A glutamate stands out among the valines, serines and threonines on one face of this target, an acidic side chain in the middle of a stretch of β-strands. The target is a NADase-type glycan-binding domain-containing protein from Amycolatopsis mediterranei, and the binder is a 122-residue nanobody. All structures and effects on binding here are computed, not measured, and may be mistaken.

Target sequence: MTDNAKNTFWSAPGDREQVLVFTFDHPADLRKAIVYSGDAANFPAAHRPQKLHLVFSTGKTYDMVLADTPDAQEVPIENSAGATSVELHVTGLYRSLNGTDVAISEIELFEAG

Starting nanobody: QVQLVESGGGLVQPGGSLRLSCAASGFSSSVSLGGWYRQAPGKQRELVARFIDEDHIAYADSVKGRFTISGDNAKNTVYLQMNSLKPEDTAVYYCNAFDKDGDSPYFYIAYWGQGTQVTVSS

Predicted complex (target, then binder):
């Protein structure tokens, strides 16, 4: 009875753009992120981010490329100087067979010194 | 089913002004953050201006002092006033909105309009 779900699944991941927005109370200078991809309870159940396109409030951008792992991964960040906010657009995915959502369990942004 | 429709683009001489409008419909009652991006031929889409939250606005360095974003909640419309236009401002301008996704303080769904062409040429 659920054969239509598989066809709907083929179209769903491309229809939505998810974005995370972080704001800072001062001009920041981000150096790295620590990312835990996926659903902590069931890692393969959701899509996991492969690429995050960062858009800084200054207008500069940076692409974070992620590994497909549930473990903490440290990823460098560049081009953030002076930003008071950052948008992280999910622009690439490691796709789940049956999931429709993208999941990130945790993401932490770290400044210089 | 958020829909964004841009208008106000056109051809203008350097030093001129244009006002872009973005009419929005289908937003939830949660916070929606409006913004403007642009894309020149052969370039990546770049931020121009956006609301970060109710009290704060971000402007790309290349447009600060020349462009002003504003909103009219009664009309569900976001505007971009563009003054002192330069040939480098030539691009397709896209309205953008971030619509709140659930209860998360960080997650939004991004929506884009179809774009409106702005051409600054002597």
């Amino acid at each position: 009875m659920t054969d239509n779900a598989k066809n709907t699944f083929w179209s769903a991941p491309g229809d939505r753009e998810q974005v995370l927005v972080f704001t800072f109370d001062h001009p920041a200078d981000l150096r790295k992120a620590i990312v835990y991809s996926g659903d902590a309870a069931n890692f393969p159940a959701a899509h996991r981010p492969q690429k995050l396109h960062l858009v800084f409030s200054t207008g500069k951008t940076y692409d974070m490329v992620l590994a497909d792992t549930p473990d903490a991964q440290e990823v460098p960040i560049e081009n953030s100087a002076g930003a008071t906010s950052v948008e992280l657009h999910v622009t690439g995915l490691y796709r789940s067979l049956n999931g429709t959502d993208v999941a990130i369990s945790e993401i932490e942004l770290f400044e210089a010194g | 089913q958020v829909q964004l429709v841009e208008s106000g683009g056109g051809l203008v001489q350097p030093g001129g002004s244009l006002r872009l409008s973005c009419a929005a419909s289908g937003f939830s009652s949660s916070v929606s953050l409006g913004g403007w991006y642009r894309q020149a031929p052969g370039k990546q889409r770049e931020l121009v201006a956006r609301f970060i939250d109710e009290d704060h606005i971000a402007y790309a360095d290349s447009v600060k002092g020349r462009f002003t974003i504003s909103g009219d909640n009664a009309k569900n419309t976001v505007y971009l006033q563009m003054n002192s236009l330069k040939p480098e401002d030539t691009a397709v301008y896209y309205c953008n909105a971030f619509d709140k996704d659930g209860d998360s303080p960080y997650f939004y769904i991004a929506y884009w309009g179809q774009g409106t062409q702005v051409t600054v040429s002597s």

Numbering runs sequentially along each chain and follows no antibody scheme. The glutamate is target E87, which meets the binder's R50 and Y37. The binder's CDR3 loop runs alongside target residues E17 to V21, pairing backbone to backbone, while its F98 rests on target V19, V21, E87 and H89. Each trial mutates the parent sequence, meaning the best design so far, and is judged against it.

Q: Binder A58, in CDR2, rests against target S57. What does A58→N do?

A: The mutation is predicted to diminish binding. The asparagine keeps the S57 contact and adds a hydrogen bond to target T84, so the contacts alone do not explain the loss. A larger polar group may cost more to fit here than the new bond repays.

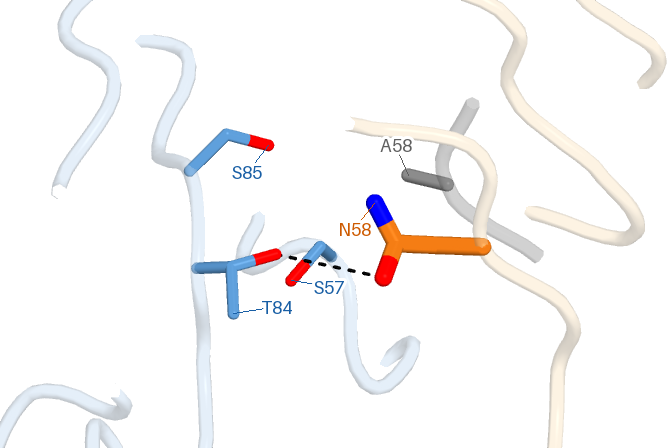
A58→N near target S57, T84 and S85, with the old side chain gray, the new one orange and target residues blue. The close-ups each come from a single predicted structure, whose polar contacts are dashed; the description keeps to bonds found in a majority of the models.

Q: In CDR3, binder A110 lies against target E17 and shares a backbone hydrogen bond with it. How does A110→G fare?

A: Predicted affinity falls sharply, and the model cannot place the binder with confidence. Glycine can make the same backbone bond, but it lacks the methyl group and is much more flexible, which probably loosens this end of the paired strand.

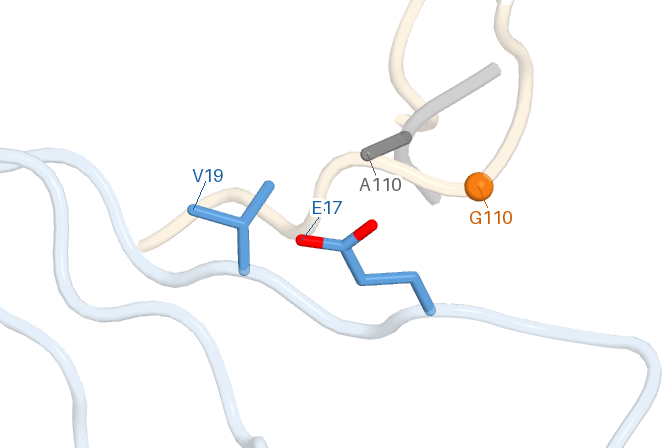
A110→G, laid onto the parent's pose, with target E17 and V19.

Q: Binder I109 leans on target R16, which binder Y111 only grazes. What follows from I109→L with Y111→D in CDR3?

A: The pair ranks far lower and yields no reliable pose. Leucine gives up the β-branching that favors an extended strand, and aspartate brings a negative charge near target E17. Either could be responsible.

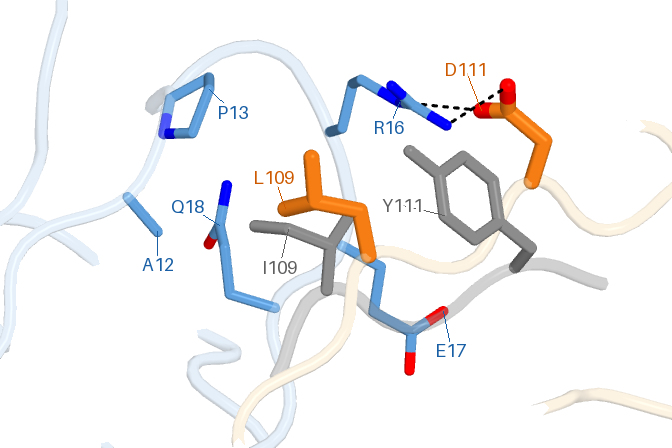
I109→L and Y111→D with target A12, P13, R16, E17 and Q18.

Q: Binder F107 covers target L20, while Y108 sits on target V21 and bonds to the backbone of V19. What happens when these CDR3 residues undergo F107→S and Y108→N?

A: The design is much less likely to bind, by the model. S107 touches and hydrogen-bonds to target W10, N108 keeps the backbone bond, and binder D61 gains a salt bridge to target K60. However, neither new residue packs on L20 or V21. The polar gains probably cannot replace that hydrophobic cover, though the two mutations share the blame.

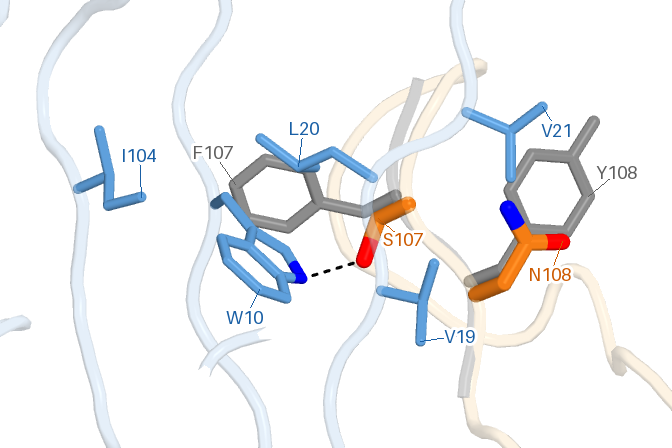
F107→S and Y108→N with target W10, V19, L20, V21 and I104.

Q: Binder Y106 bonds to the backbone of target V21 and lies against F22, and binder I109 contacts target R16. What is the effect of Y106→S with I109→T?

A: Predicted affinity rises, and this becomes the parent sequence. S106 keeps the backbone bond but leaves F22. T109 still contacts R16 and adds a hydrogen bond to target Q18. Threonine plausibly suits this polar spot because it keeps isoleucine's branching while offering a hydroxyl, but neither mutation is tested alone.

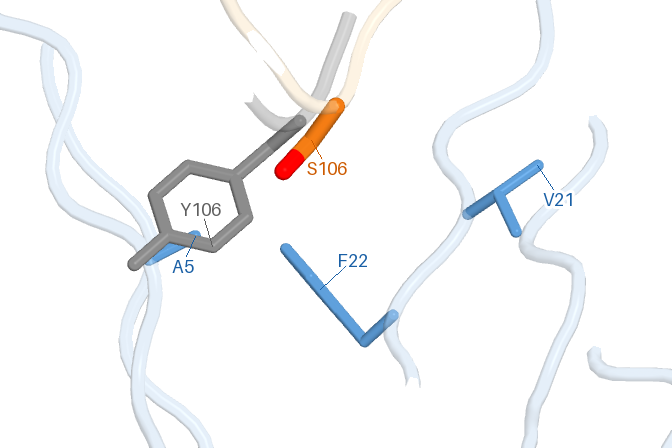
Y106→S with target A5, V21 and F22.

Q: Binder F98, in CDR3, spans target V19, V21, E87 and H89, and S106 bonds to the V21 backbone. How do F98→L and S106→Y compare with the parent sequence?

A: Together they rank lower. L98 reaches only V19, while Y106 keeps the backbone bond and touches target A5 and F22. Binder Y37, L47 and R50 gain packing on target V55, S57 and E87, respectively, but binder H56 loses its hold on T23, F24 and T84. Leucine may be too small to span the strands as the ring does, although the tyrosine could also contribute.

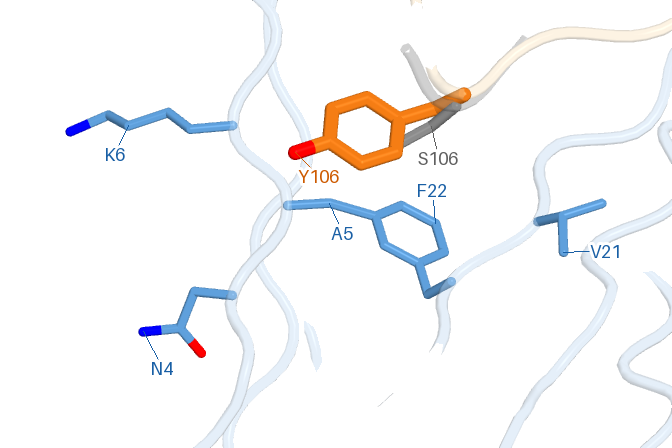
S106→Y with target N4, A5, K6, V21 and F22.

Q: Binder A58 still rests on target S57. What does A58→N do in the current parent sequence?

A: It is predicted to diminish binding greatly, this time leaving no dependable pose. Asparagine loses in both backgrounds, which suggests that the space beside S57 suits a smaller side chain.

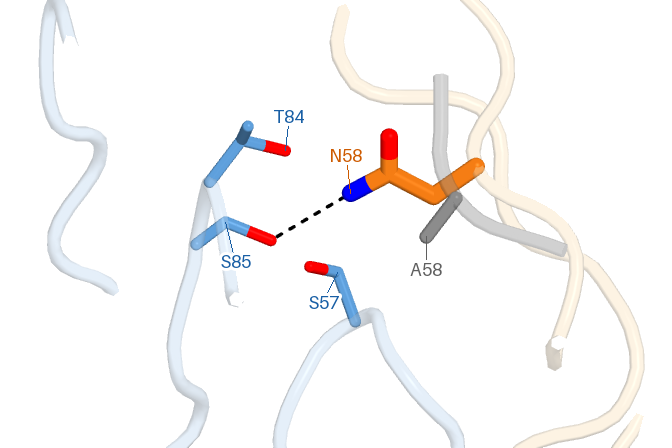
A58→N with target S57, T84 and S85.

Q: Binder Y111, at the end of CDR3, has no lasting contact with the target. What comes of Y111→W?

A: Predicted affinity drops steeply. The tryptophan packs against target R16, but binder I52 and H56 both lose target T23, and H56 loses its bond to the F24 backbone. The larger ring may gain its contact by tilting the nanobody, at the expense of CDR2.

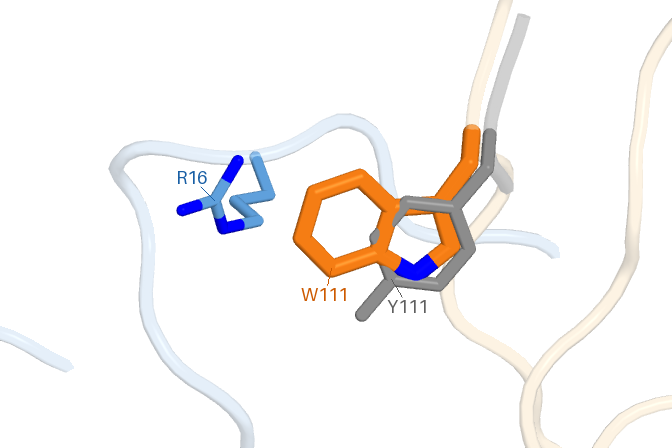
Y111→W with target R16.

Q: In CDR2, binder H56 lies against target T23 and T84 and hydrogen-bonds to the backbone of F24. Where does H56→Q rank?

A: It ranks far lower, and its placement on the target is uncertain. Glutamine can form hydrogen bonds too, so polarity alone seems insufficient. Histidine's flat, rigid ring probably holds a bonding group in position while also packing on the threonines.

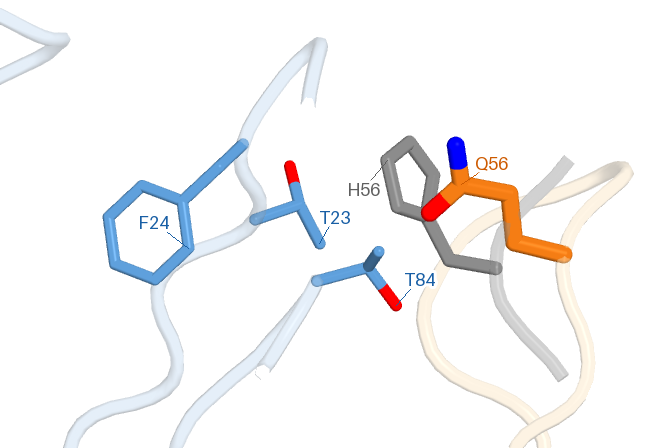
H56→Q, laid onto the parent's pose, with target T23, F24 and T84.

Q: Binder R50, in CDR2, forms a salt bridge with target E87. What does the model make of R50→P?

A: The variant is far less likely to bind, by the model, which finds no convincing pose. Proline removes the charge that pairs with E87 and may also distort the binder's own strand, so the loss need not reflect the salt bridge alone.

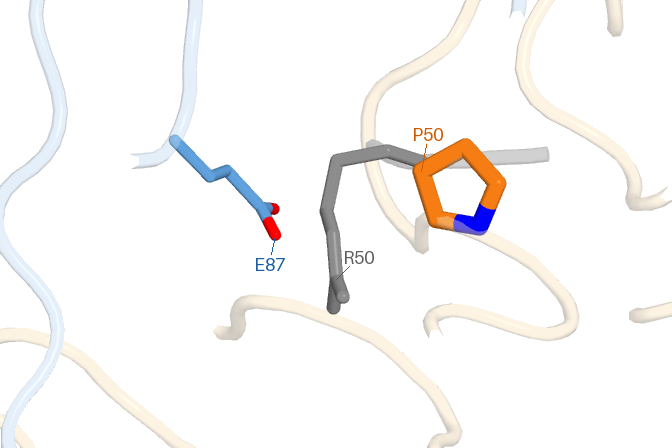
R50→P with target E87.

Q: Binder S106 bonds to the backbone of target V21, and F107 packs against target W10 and L20. What results from S106→Y with F107→L?

A: Predicted affinity is about level, and the parent sequence is kept. Y106 retains the backbone bond and touches target N7 and F22, while L107 contacts Q18 and L20. Binder L47 and I52 pick up target S57 and S85, respectively, but H56 again loses its contacts. Gains and losses may cancel, and leucine appears hydrophobic enough to cover L20 in this combination.

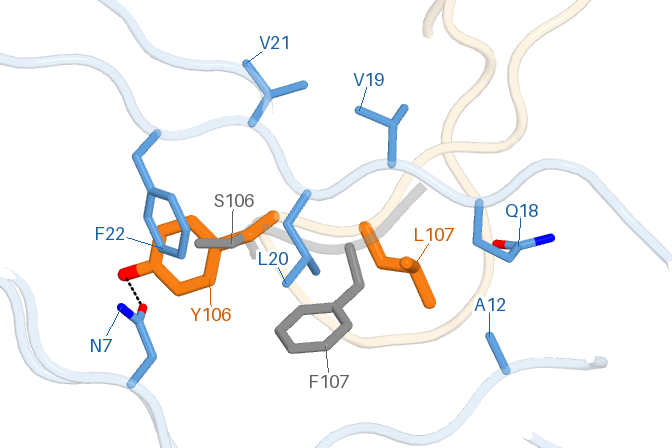
S106→Y and F107→L with target N7, A12, Q18, V19, L20, V21 and F22.

Q: In CDR3, binder D101 just brushes target Q18, while T109 hydrogen-bonds to Q18 and contacts R16. How do D101→P and T109→W perform?

A: They are predicted to diminish binding severely, and no trustworthy pose emerges. Proline could reshape the loop, and tryptophan puts a large ring in place of a compact hydrogen-bonding group. Their effects cannot be separated.

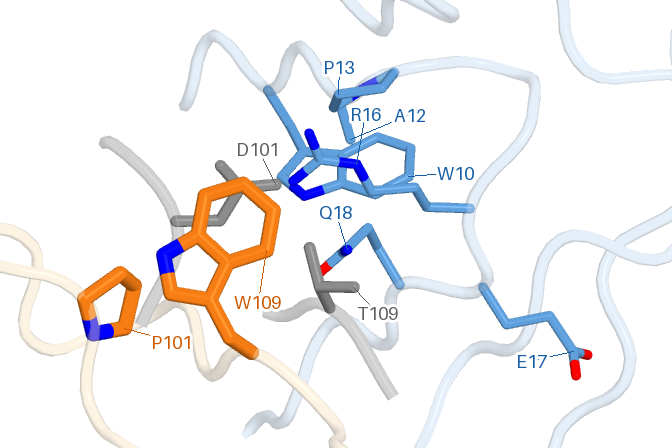
D101→P and T109→W with target W10, A12, P13, R16, E17 and Q18.

Q: Binder R50 pairs with target E87, and H56 engages target T23, F24 and T84. What happens with R50→N and H56→T?

A: Predicted affinity falls a long way, with the binder's position unresolved. Both replacements are polar but shorter. Asparagine cannot form the salt bridge, and threonine probably cannot reach the F24 backbone, so either might account for the result.

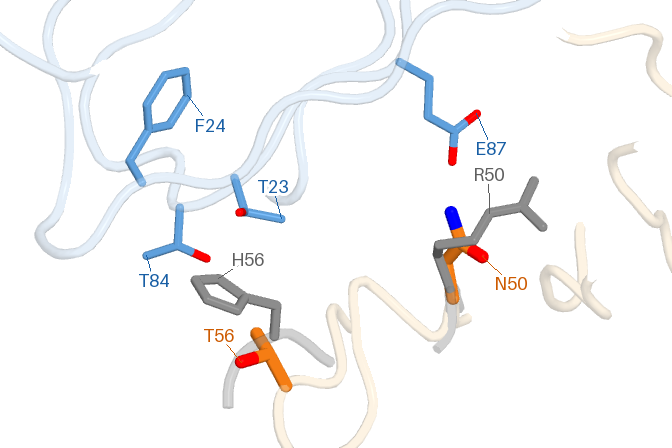
R50→N and H56→T, laid onto the parent's pose, with target T23, F24, T84 and E87.

Q: Binder T109 touches target R16 and bonds to Q18. What is the effect of T109→R alone?

A: This mutation ranks far lower, and the model settles on no pose. It puts a long, positive side chain beside the target's own arginine, so repulsion and crowding are both plausible. Every variant lacking a β-branched residue at 109 has fared badly, though only this one isolates the position.

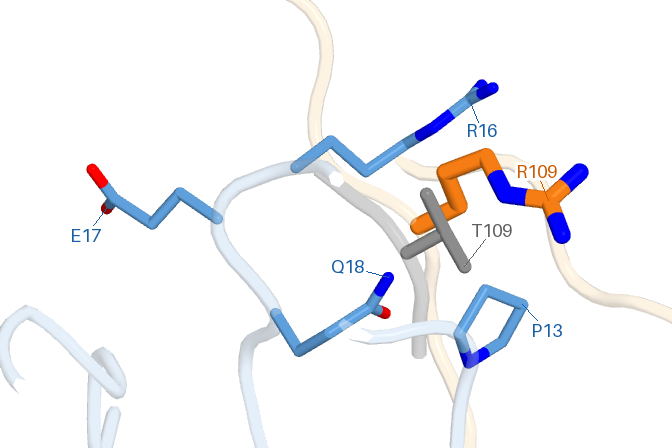
T109→R with target P13, R16, E17 and Q18.

Q: Binder H56 contacts target T23, F24 and T84, and A58 sits against target S57. How does H56→L with A58→S turn out?

A: By the model, the design is much less likely to bind. L56 has no stable contact with the target. S58 hydrogen-bonds to the S57 backbone and binder Y111 bonds to target R16, evidently without compensating. Losing the histidine is a likely cause, given the H56→Q result, but the serine may contribute.

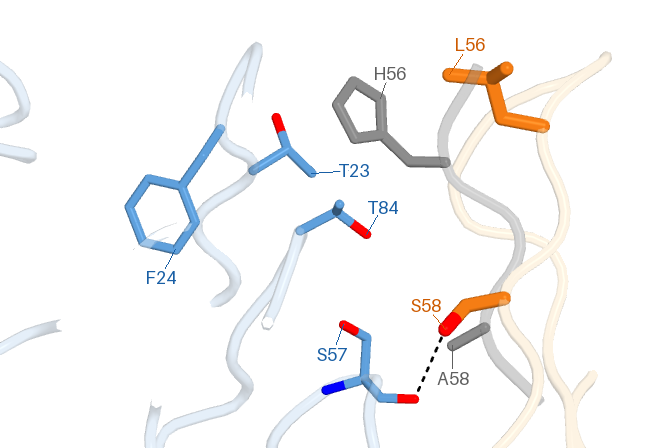
H56→L and A58→S with target T23, F24, S57 and T84.

Q: Binder Y59, in CDR2, makes only glancing contact with target S57 and T58. What does Y59→N do?

A: It is predicted to boost binding and becomes the parent sequence. The asparagine is just as marginal to S57 and T58, so direct contacts do not explain the gain. A smaller residue may let the neighboring backbone settle more comfortably.

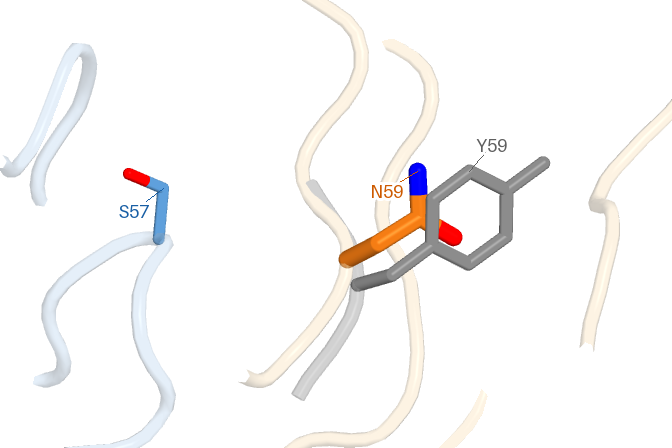
Y59→N with target S57.

The best design overall carries Y59→N, Y106→S and I109→T. It ranks far higher than the starting nanobody, and its interface is predicted with confidence.

Final nanobody: QVQLVESGGGLVQPGGSLRLSCAASGFSSSVSLGGWYRQAPGKQRELVARFIDEDHIANADSVKGRFTISGDNAKNTVYLQMNSLKPEDTAVYYCNAFDKDGDSPSFYTAYWGQGTQVTVSS

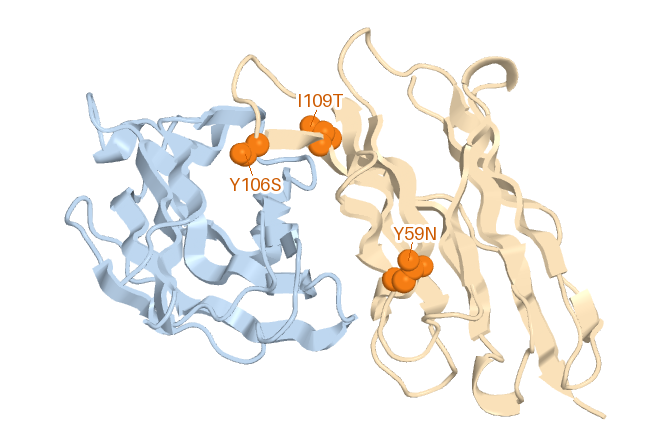
The whole final complex, with the target pale blue, the binder pale orange and side chains that differ from the start as orange spheres.

For this target, the predictions favor a CDR3 strand whose positions 106, 108 and 110 pair with the backbone of target V21, V19 and E17. Serine suffices at 106, while 110 does much better with alanine than glycine. Binder F98 and Y108, joined by L33 and I52, cover the patch around target V21, and position 107 appears to need a hydrophobic residue over L20. At 109, a compact, β-branched threonine suits target R16 and Q18.

Outside that strand, the predictions favor R50 and Y37 facing target E87, histidine at 56 against T23 and the F24 backbone, alanine at 58 beside S57, and asparagine over tyrosine at 59. Binder L47, D61 and W112 complete the interface at target V55, T58 and E17, respectively. The model argues against long or bulky residues at 109, tryptophan at 111, asparagine at 58, replacing R50 or H56, and trading hydrophobic cover for extra hydrogen bonds.